Side-chain changes in a minibinder for a hemimethylated DNA-binding domain

The target was a hemimethylated DNA-binding domain-containing protein from Rhodymeniophycidae, possibly one domain of it.

Target sequence: MLAVAVADEDYRQAAQLRDAAEQLDAAHPTFALRRRLEAALSRQDFARAAALRDEIDRVNMHAVADRCKPRYPLGLVVVHRRLSYRMVLFGADYRCRAPRATAGQAWGSRRGELQPWYHAAVDERDKSTGDNIVYVAEDDCVPAPPGVQVQHPITRIMFRGLHSQRACPGYSWYVPVGNEEAENMRCVDG

Starting minibinder: MSYINISDEDLETLAEELLEVAKSDNGYEKADEVMRRYSPAASYEQQQSMVILLTHVLERAKKR

This is the structural model for those sequences.
Amino acid sequence: MLAVAVADEDYRQAAQLRDAAEQLDAAHPTFALRRRLEAALSRQDFARAAALRDEIDRVNMHAVADRCKPRYPLGLVVVHRRLSYRMVLFGADYRCRAPRATAGQAWGSRRGELQPWYHAAVDERDKSTGDNIVYVAEDDCVPAPPGVQVQHPITRIMFRGLHSQRACPGYSWYVPVGNEEAENMRCVDG
Amino acid sequence: MSYINISDEDLETLAEELLEVAKSDNGYEKADEVMRRYSPAASYEQQQSMVILLTHVLERAKKR
């Protein structure tokens, strides 16, 4: 009797939390843009999807508190906190955009879906067959020590090379192409 | 858990093809055709990873 009553309470609480989260999401200033992004992707209109992602990022830059913004720069080399693989961050979302079932994989992180999530390229030596691009929560990213490289084509496609330690001690960072603040930085051939 | 399963060779080929079509006047339309060859059955987040790559390549082509 008590165990059944506790289980029923847990189900009702989960449903209430889900409903409240959906209402907060619908009020978010990016809601309409995110729906349009979903529609563009379903039609395989990738150029429009790119433009919609840019607009979503602009809205989030102004609407989201600084402590909730992506903490890590693109090009940062990180190690996955639980799975220990090396990866380089090449994209960021202000919060998880994966389906709910996939997002449940964040159960080991304290902020779950309500944190920045990153698109990352996994080092060739560390990946299992087929896992060369992953989607990871910020809480699962641990900055790698200086000089750690990632073997992946994206380091040559999106980045100039690994940053010299002279300017940025303490972590390993691939310098993005077109970064004006980093234009004078020395890079190691990658 | 769904991930983009693009081989390293395919990713390099995708990037090279995107850079070439980005030079044309209708680069976005041609880019969609290229992207469709590499994204069959891709999940929502996998498609977004590919869109991020597309955005970077197109912006790089504009700055040459």
């Amino acid at each position: 009797m008590l165990a059944v009553a506790v289980a029923d309470e847990d189900y009702r609480q989960a449903a209430q939390l889900r409903d409240a989260a959906e209402q907060l999401d619908a009020a978010h200033p990016t809601f309409a843009l995110r729906r349009r992004l979903e529609a563009a992707l379903s039609r395989q209109d990738f150029a429009r999807a790119a433009a919609l992602r840019d607009e979503i990022d602009r809205v989030n830059m102004h609407a989201v508190a600084d402590r909730c913004k992506p903490r890590y720069p693109l090009g940062l080399v990180v190690v996955h906190r639980r799975l220990s693989y090396r990866m380089v961050l090449f994209g960021a979302d202000y919060r998880c955009r994966a389906p709910r079932a996939t997002a449940g994989q964040a159960w080991g992180s304290r902020r779950g879906e309500l944190q920045p999530w990153y698109h990352a390229a996994v080092d060739e030596r560390d990946k299992s067959t087929g896992d060369n691009i992953v989607y990871v929560a910020e809480d699962d990213c641990v900055p790698a020590p200086p000089g750690v490289q990632v073997q992946h084509p994206i380091t040559r496609i999106m980045f100039r090379g690994l940053h010299s330690q002279r300017a940025c001690p303490g972590y390993s960072w691939y310098v993005p192409v077109g970064n004006e603040e980093a234009e004078n930085m020395r890079c190691v051939d990658g | 858990m769904s991930y983009i399963n693009i081989s390293d060779e395919d990713l390099e080929t995708l990037a090279e093809e995107l850079l070439e079509v980005a030079k044309s006047d209708n680069g976005y339309e041609k880019a969609d055709e290229v992207m469709r060859r590499y994204s069959p059955a891709a999940s929502y987040e996998q498609q977004q990873s590919m869109v991020i790559l597309l955005t970077h390549v197109l912006e790089r082509a504009k700055k040459r």

All structures and effects on binding were computed from modelled interfaces, and none was measured.

The first candidate put glutamate in place of the binder's Tyr3 and aspartate in place of Glu12, and was likely a large setback from the starting design, which served as the reference. Tyr3 had made no steady contact, while Glu12, on the first helix, had rested on the target's Pro153 and formed a salt bridge with Arg156. The candidate had no reliable bound structure to examine.

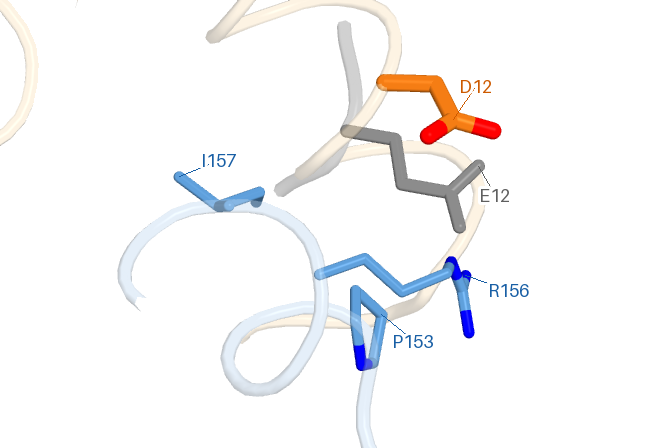
Aspartate in place of Glu12, overlaid on the reference pose near target Pro153, Arg156 and Ile157, with the old side chain gray, the new one orange and the target blue. The close-ups each come from a single predicted structure, whose polar contacts are dashed; the description keeps to bonds found in a majority of the models.

Aspartate in place of Glu12 was then evaluated alone, and this binder was predicted to bind far more weakly than the reference. Again the complex could not be modelled with confidence. Aspartate keeps the charge but is one carbon shorter, so this position seemed to need more than a negative charge.

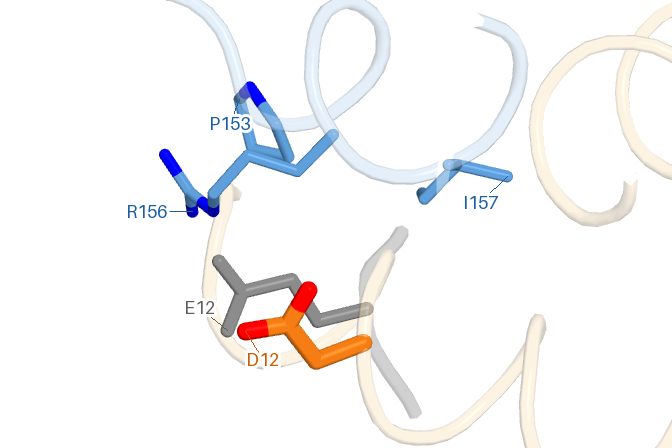
Aspartate in place of Glu12, overlaid on the reference pose beside target Pro153, Arg156 and Ile157.

Introducing asparagine in place of Asp8 and phenylalanine in place of Tyr44 raised the predicted affinity, making this the new reference. Asp8, on the first helix, had sat close to the target's like-charged Glu124. Neutral Asn8 hydrogen-bonded to Glu124, Asn132 and His152 and stayed against Pro153. On the third helix, Phe44 kept tyrosine's contacts with target Glu38, Leu41 and Arg97. Trading repulsion for hydrogen bonds was a plausible explanation, though neither change was tested alone.

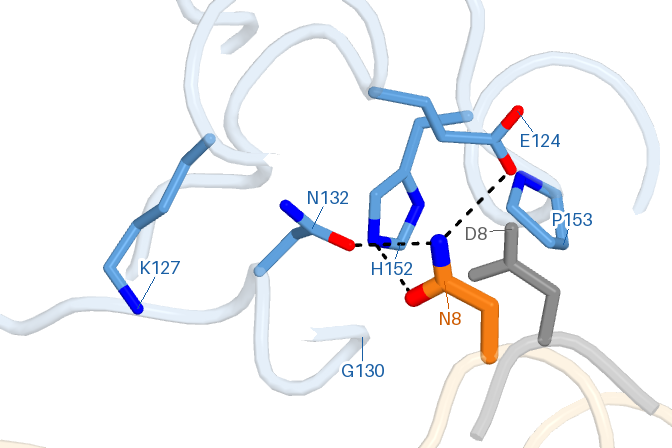
Asparagine in place of Asp8, with target Glu124, Asn132, His152 and Pro153.

With leucine in place of Met35 and glutamate in place of Gln46, predicted binding went down sharply. Met35, on the second helix, had leaned on the target's Phe46, while the binder's Gln46 had no lasting partner. No dependable pose emerged to show whether the branched leucine or the added charge was responsible.

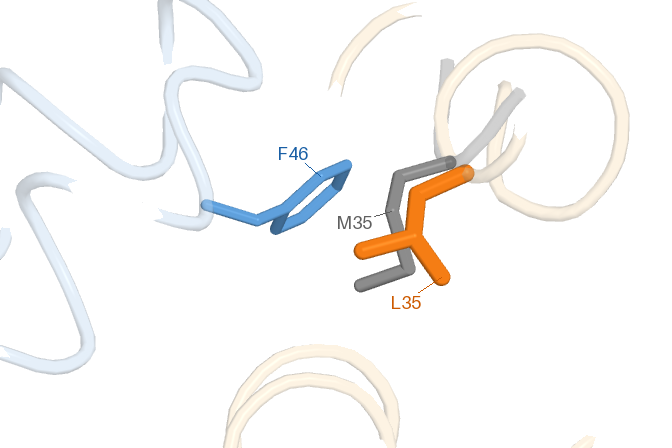
Leucine in place of Met35, beside target Phe46.

Phenylalanine in place of both Asp32 and His56, with tyrosine in place of Phe44, strongly disfavored binding in the prediction. Asp32 had hydrogen-bonded to the backbone of target Phe46 and Ala47, and His56 to that of Ile157, bonds that phenylalanine's ring cannot make. Tyr44 restored the starting residue. With the binder's placement uncertain, the loss could not be traced to any one change.

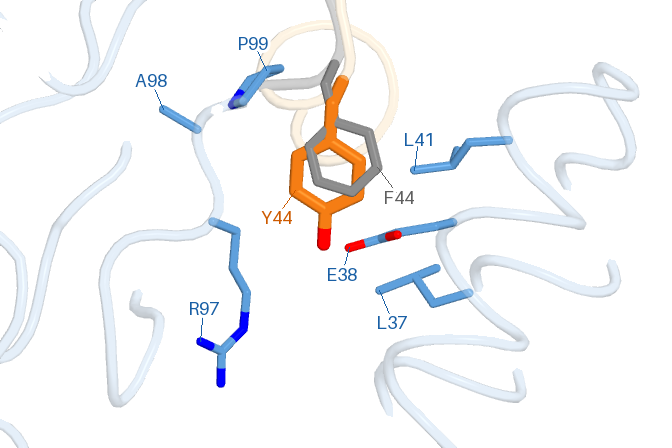
Tyrosine in place of Phe44, overlaid on the reference pose near target Glu38, Leu41, Arg97 and Pro99.

As a result of leucine in place of Met35 and lysine in place of Arg36, predicted affinity was lost. Leu35 still touched the target's Phe46. Arg36 had lain against that ring and hydrogen-bonded to the backbone of target Gln44, whereas Lys36 merely touched Gln44. The binder's Asp32 also came off Phe46. Arginine's flat, hydrogen-bonding tip may have suited this spot better, though leucine could have contributed to the decline.

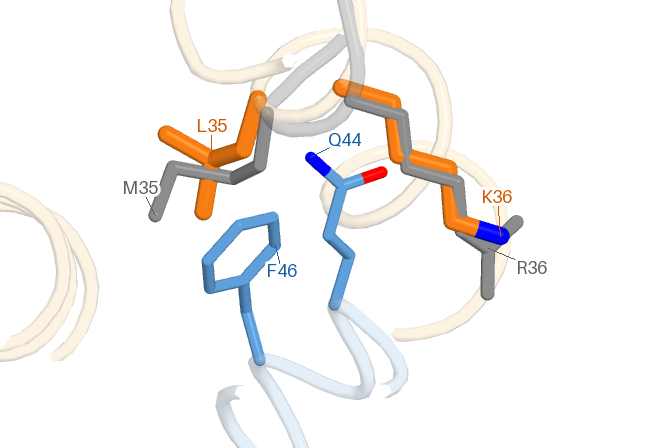
Lysine in place of Arg36 and leucine in place of Met35, with target Gln44 and Phe46.

Isoleucine in place of Glu45, methionine in place of Gln48 and valine in place of Ile52 were likely an improvement, and became part of the reference. All three sat on the third helix. Ile45 kept the contact with target Tyr135 and added Ala98. Met48 gave up glutamine's hydrogen bond to target Arg53 but stayed on Leu41 and reached Arg97, His119 and Tyr135. Val52 preserved the contacts with target Arg53, Phe90 and His119. Broader nonpolar packing against this partly aromatic surface probably helped, although the credit belonged to the set.

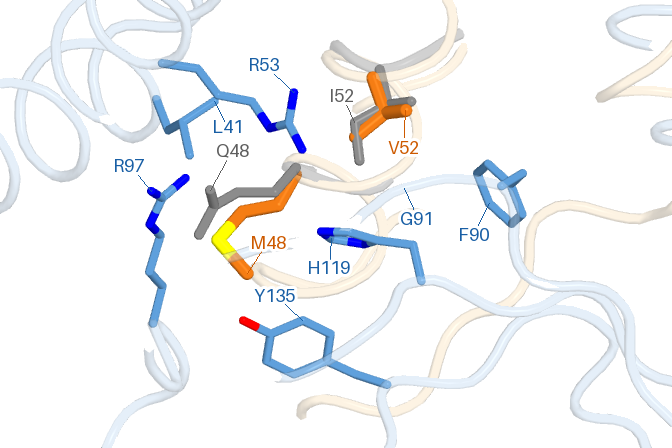
Methionine in place of Gln48 and valine in place of Ile52, with target Leu41, Arg53, Phe90, Arg97, His119 and Tyr135.

The next candidate carried phenylalanine in place of both Asp32 and His56, and histidine in place of Pro40. It was predicted to bind about as strongly as the reference, which was retained. Phe32 lay against target Phe46 and Ala47, shedding the repulsion from Asp45 but also the backbone hydrogen bonds. Phe56 spread from target Met158 to Ile157 and Val177, while position 40 had no steady contact before or after. Gains and losses may have cancelled.

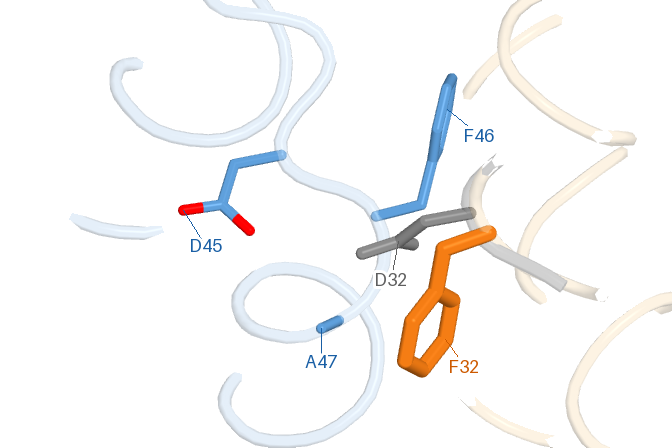
Phenylalanine in place of Asp32, with target Asp45, Phe46 and Ala47.

Introducing leucine in place of Phe44 and valine in place of Leu54 greatly lowered the predicted affinity. Phe44 had spanned target Glu38, Leu41 and Pro99, but Leu44 reached only Pro99. Val54 lost leucine's contact with target Phe46, and the binder's Asn8 lost its hydrogen bond to Asn132. Both replacements were still hydrophobic, suggesting that size and reach mattered along the third helix.

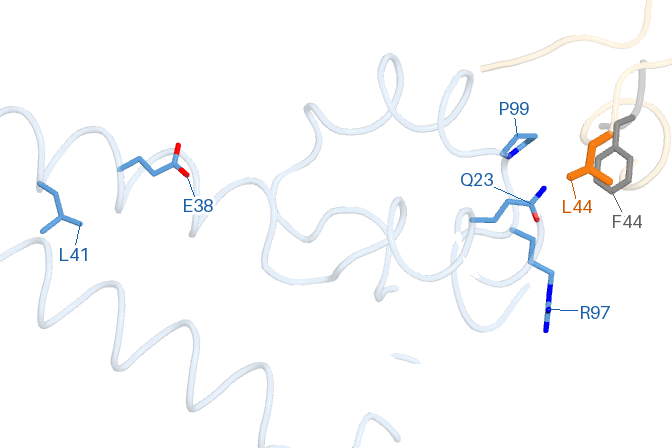
Leucine in place of Phe44, near target Glu38, Leu41, Arg97 and Pro99.

With tyrosine in place of Asp32 as the only change, predicted binding fell steeply, and no trustworthy complex was obtained. Aspartate's hydrogen bonds to the backbone of target Phe46 and Ala47 may have been worth more than relief from the nearby Asp45. That could not be the whole explanation, since an earlier candidate with Phe32 had held level without them.

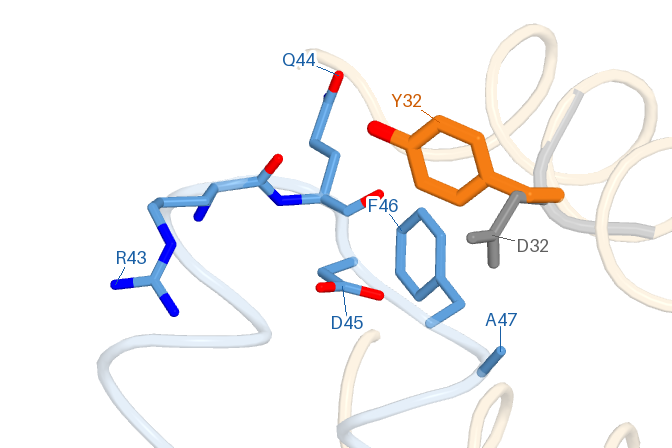
Tyrosine in place of Asp32, overlaid on the reference pose near target Asp45, Phe46 and Ala47.

Leucine in place of Met35 together with phenylalanine in place of Gln47 was predicted to disfavor binding heavily. Met35 had rested on the target's Phe46, and Gln47 had only grazed Leu41 and Phe46. Crowding around that ring was conceivable, but there was no credible pose to check. Every candidate with Leu35 had fared worse, though always alongside another change.

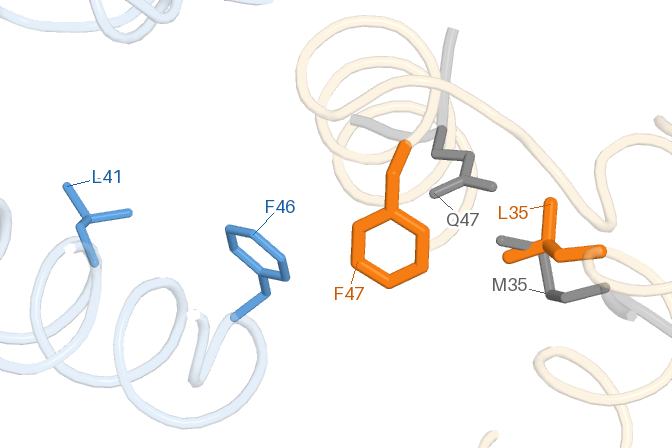
Phenylalanine in place of Gln47 and leucine in place of Met35, with target Leu41 and Phe46.

As a result of phenylalanine in place of His56 alone, predicted affinity was gained, and this became the reference. Late in the third helix, histidine had touched only target Met158, whereas phenylalanine also covered Ile157 and Val177. A larger, nonpolar ring apparently suited this hydrophobic patch. Elsewhere, the binder's Tyr3 and Asn5 gained hydrogen bonds to target Asp131 and the Asn132 backbone, while Asn8 and Arg60 lost theirs to Asn132 and Ile157. The result implied that Phe32, His40 or both had offset this benefit in the candidate that held level.

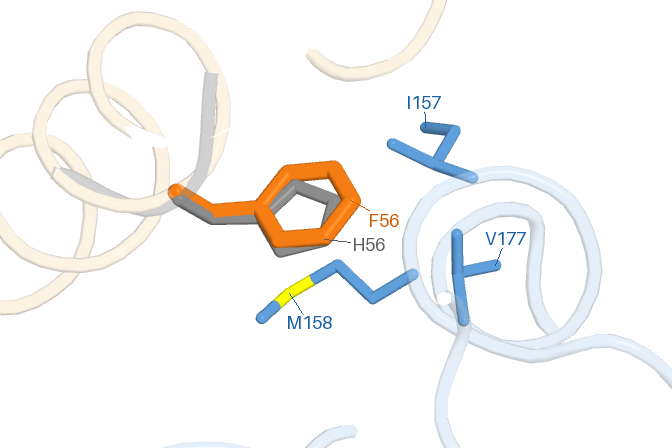
Phenylalanine in place of His56, with target Ile157, Met158 and Val177.

Tyrosine in place of Phe44, glutamate in place of Gln46 and glycine in place of Ser49 were likely a major setback. In the reference, Phe44 touched target Leu41 and Pro99, Gln46 hydrogen-bonded to the Ile133 backbone, and Ser49 met Phe90 and hydrogen-bonded to His119. Glycine removes that hydroxyl and tends to loosen helices, while glutamate lacks glutamine's hydrogen-bond donor. Either might have mattered, but the bound arrangement was too uncertain to tell.

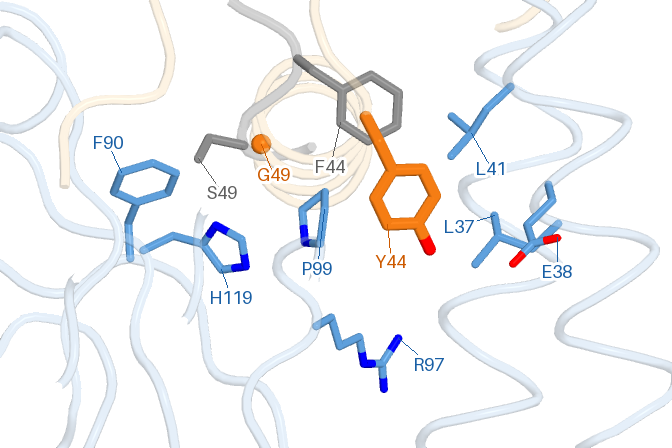
Tyrosine in place of Phe44 and glycine in place of Ser49, overlaid on the reference pose near target Leu41, Phe90, Pro99 and His119.

Aspartate in place of Glu12 was evaluated with threonine in place of Val52, and this binder was expected to bind much more weakly than the reference. Thr52, valine's size but polar, kept target Phe90 and lost Arg53 and His119. The binder's Asn5 and Ile6 also lost their hydrogen bonds to Asn132. Asp12 retained both Pro153 and the salt bridge to Arg156, so its own contacts did not explain its repeatedly poor showing.

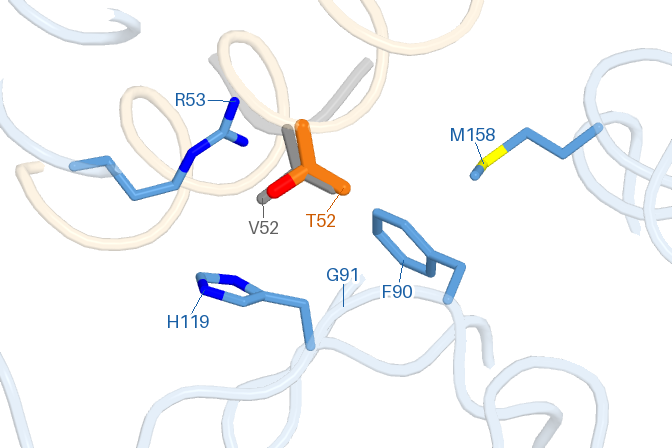
Threonine in place of Val52, with target Arg53, Phe90 and His119.

Introducing arginine in place of Asn8, methionine in place of Leu54 and tryptophan in place of Arg60 lowered the predicted affinity considerably. Arg8 formed a salt bridge with target Glu124, but lost the hydrogen bond to His152 and brought positive charge near Arg156. The binder's Tyr3 and Asn5 lost their hydrogen bonds too. Met54 and Trp60 kept the contacts with target Phe46 and Val177, respectively, which made position 8 the likeliest, though unproven, cause.

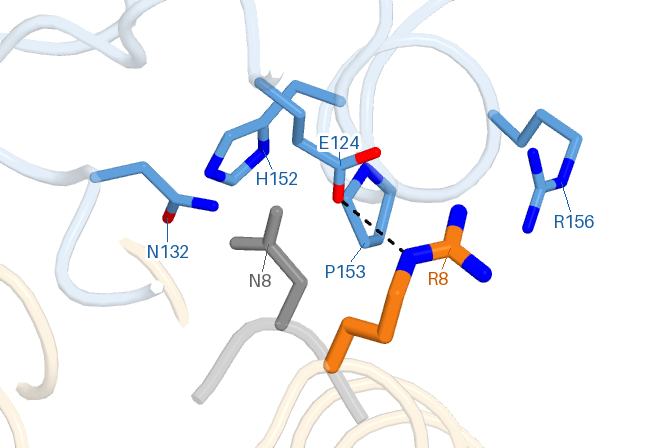
Arginine in place of Asn8, with target Glu124, Asn132, His152, Pro153 and Arg156.

The best design overall was the candidate that added Phe56 alone, carrying forward Asn8, Phe44, Ile45, Met48 and Val52. Its interface was modelled with confidence, and it was predicted to bind far better than the start.

Final minibinder: MSYINISNEDLETLAEELLEVAKSDNGYEKADEVMRRYSPAASFIQQMSMVVLLTFVLERAKKR

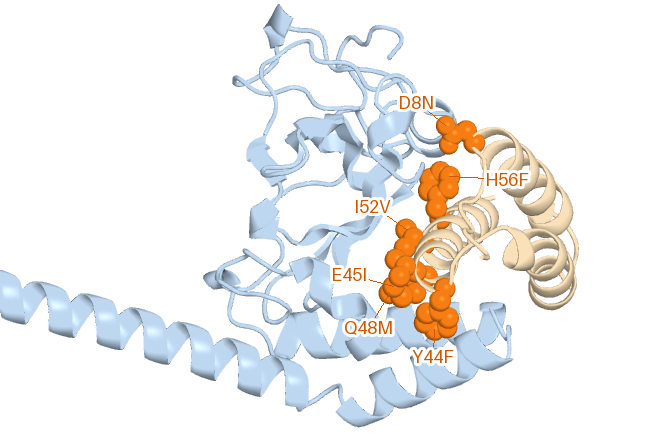
The whole final complex, with the target pale blue, the binder pale orange and side chains that differ from the start as orange spheres.

Against this target, the predictions favored a largely hydrophobic face on the binder's third helix: an aromatic ring at 44 against target Leu41 and Pro99, nonpolar chains at 45 and 48 over Tyr135, valine at 52 beside Phe90, and phenylalanine at 56 on Ile157, Met158 and Val177. The binder's Met35, Arg36 and Leu54 surrounded the target's Phe46 and looked worth keeping.

Around that packing, they favored specific polar groups: a neutral amide at 8, between the target's opposite charges at Glu124 and Arg156; glutamate at 12 for Arg156; Asp32 and Gln46 for the target's backbone; and Ser49 for His119. The clearest changes to avoid, each tested alone, were aspartate at 12 and tyrosine at 32. On weaker evidence from combined changes, the predictions also argued against charge at 8 or 46, leucine at 35, lysine at 36, smaller side chains at 44, 49 or 54, and a polar one at 52.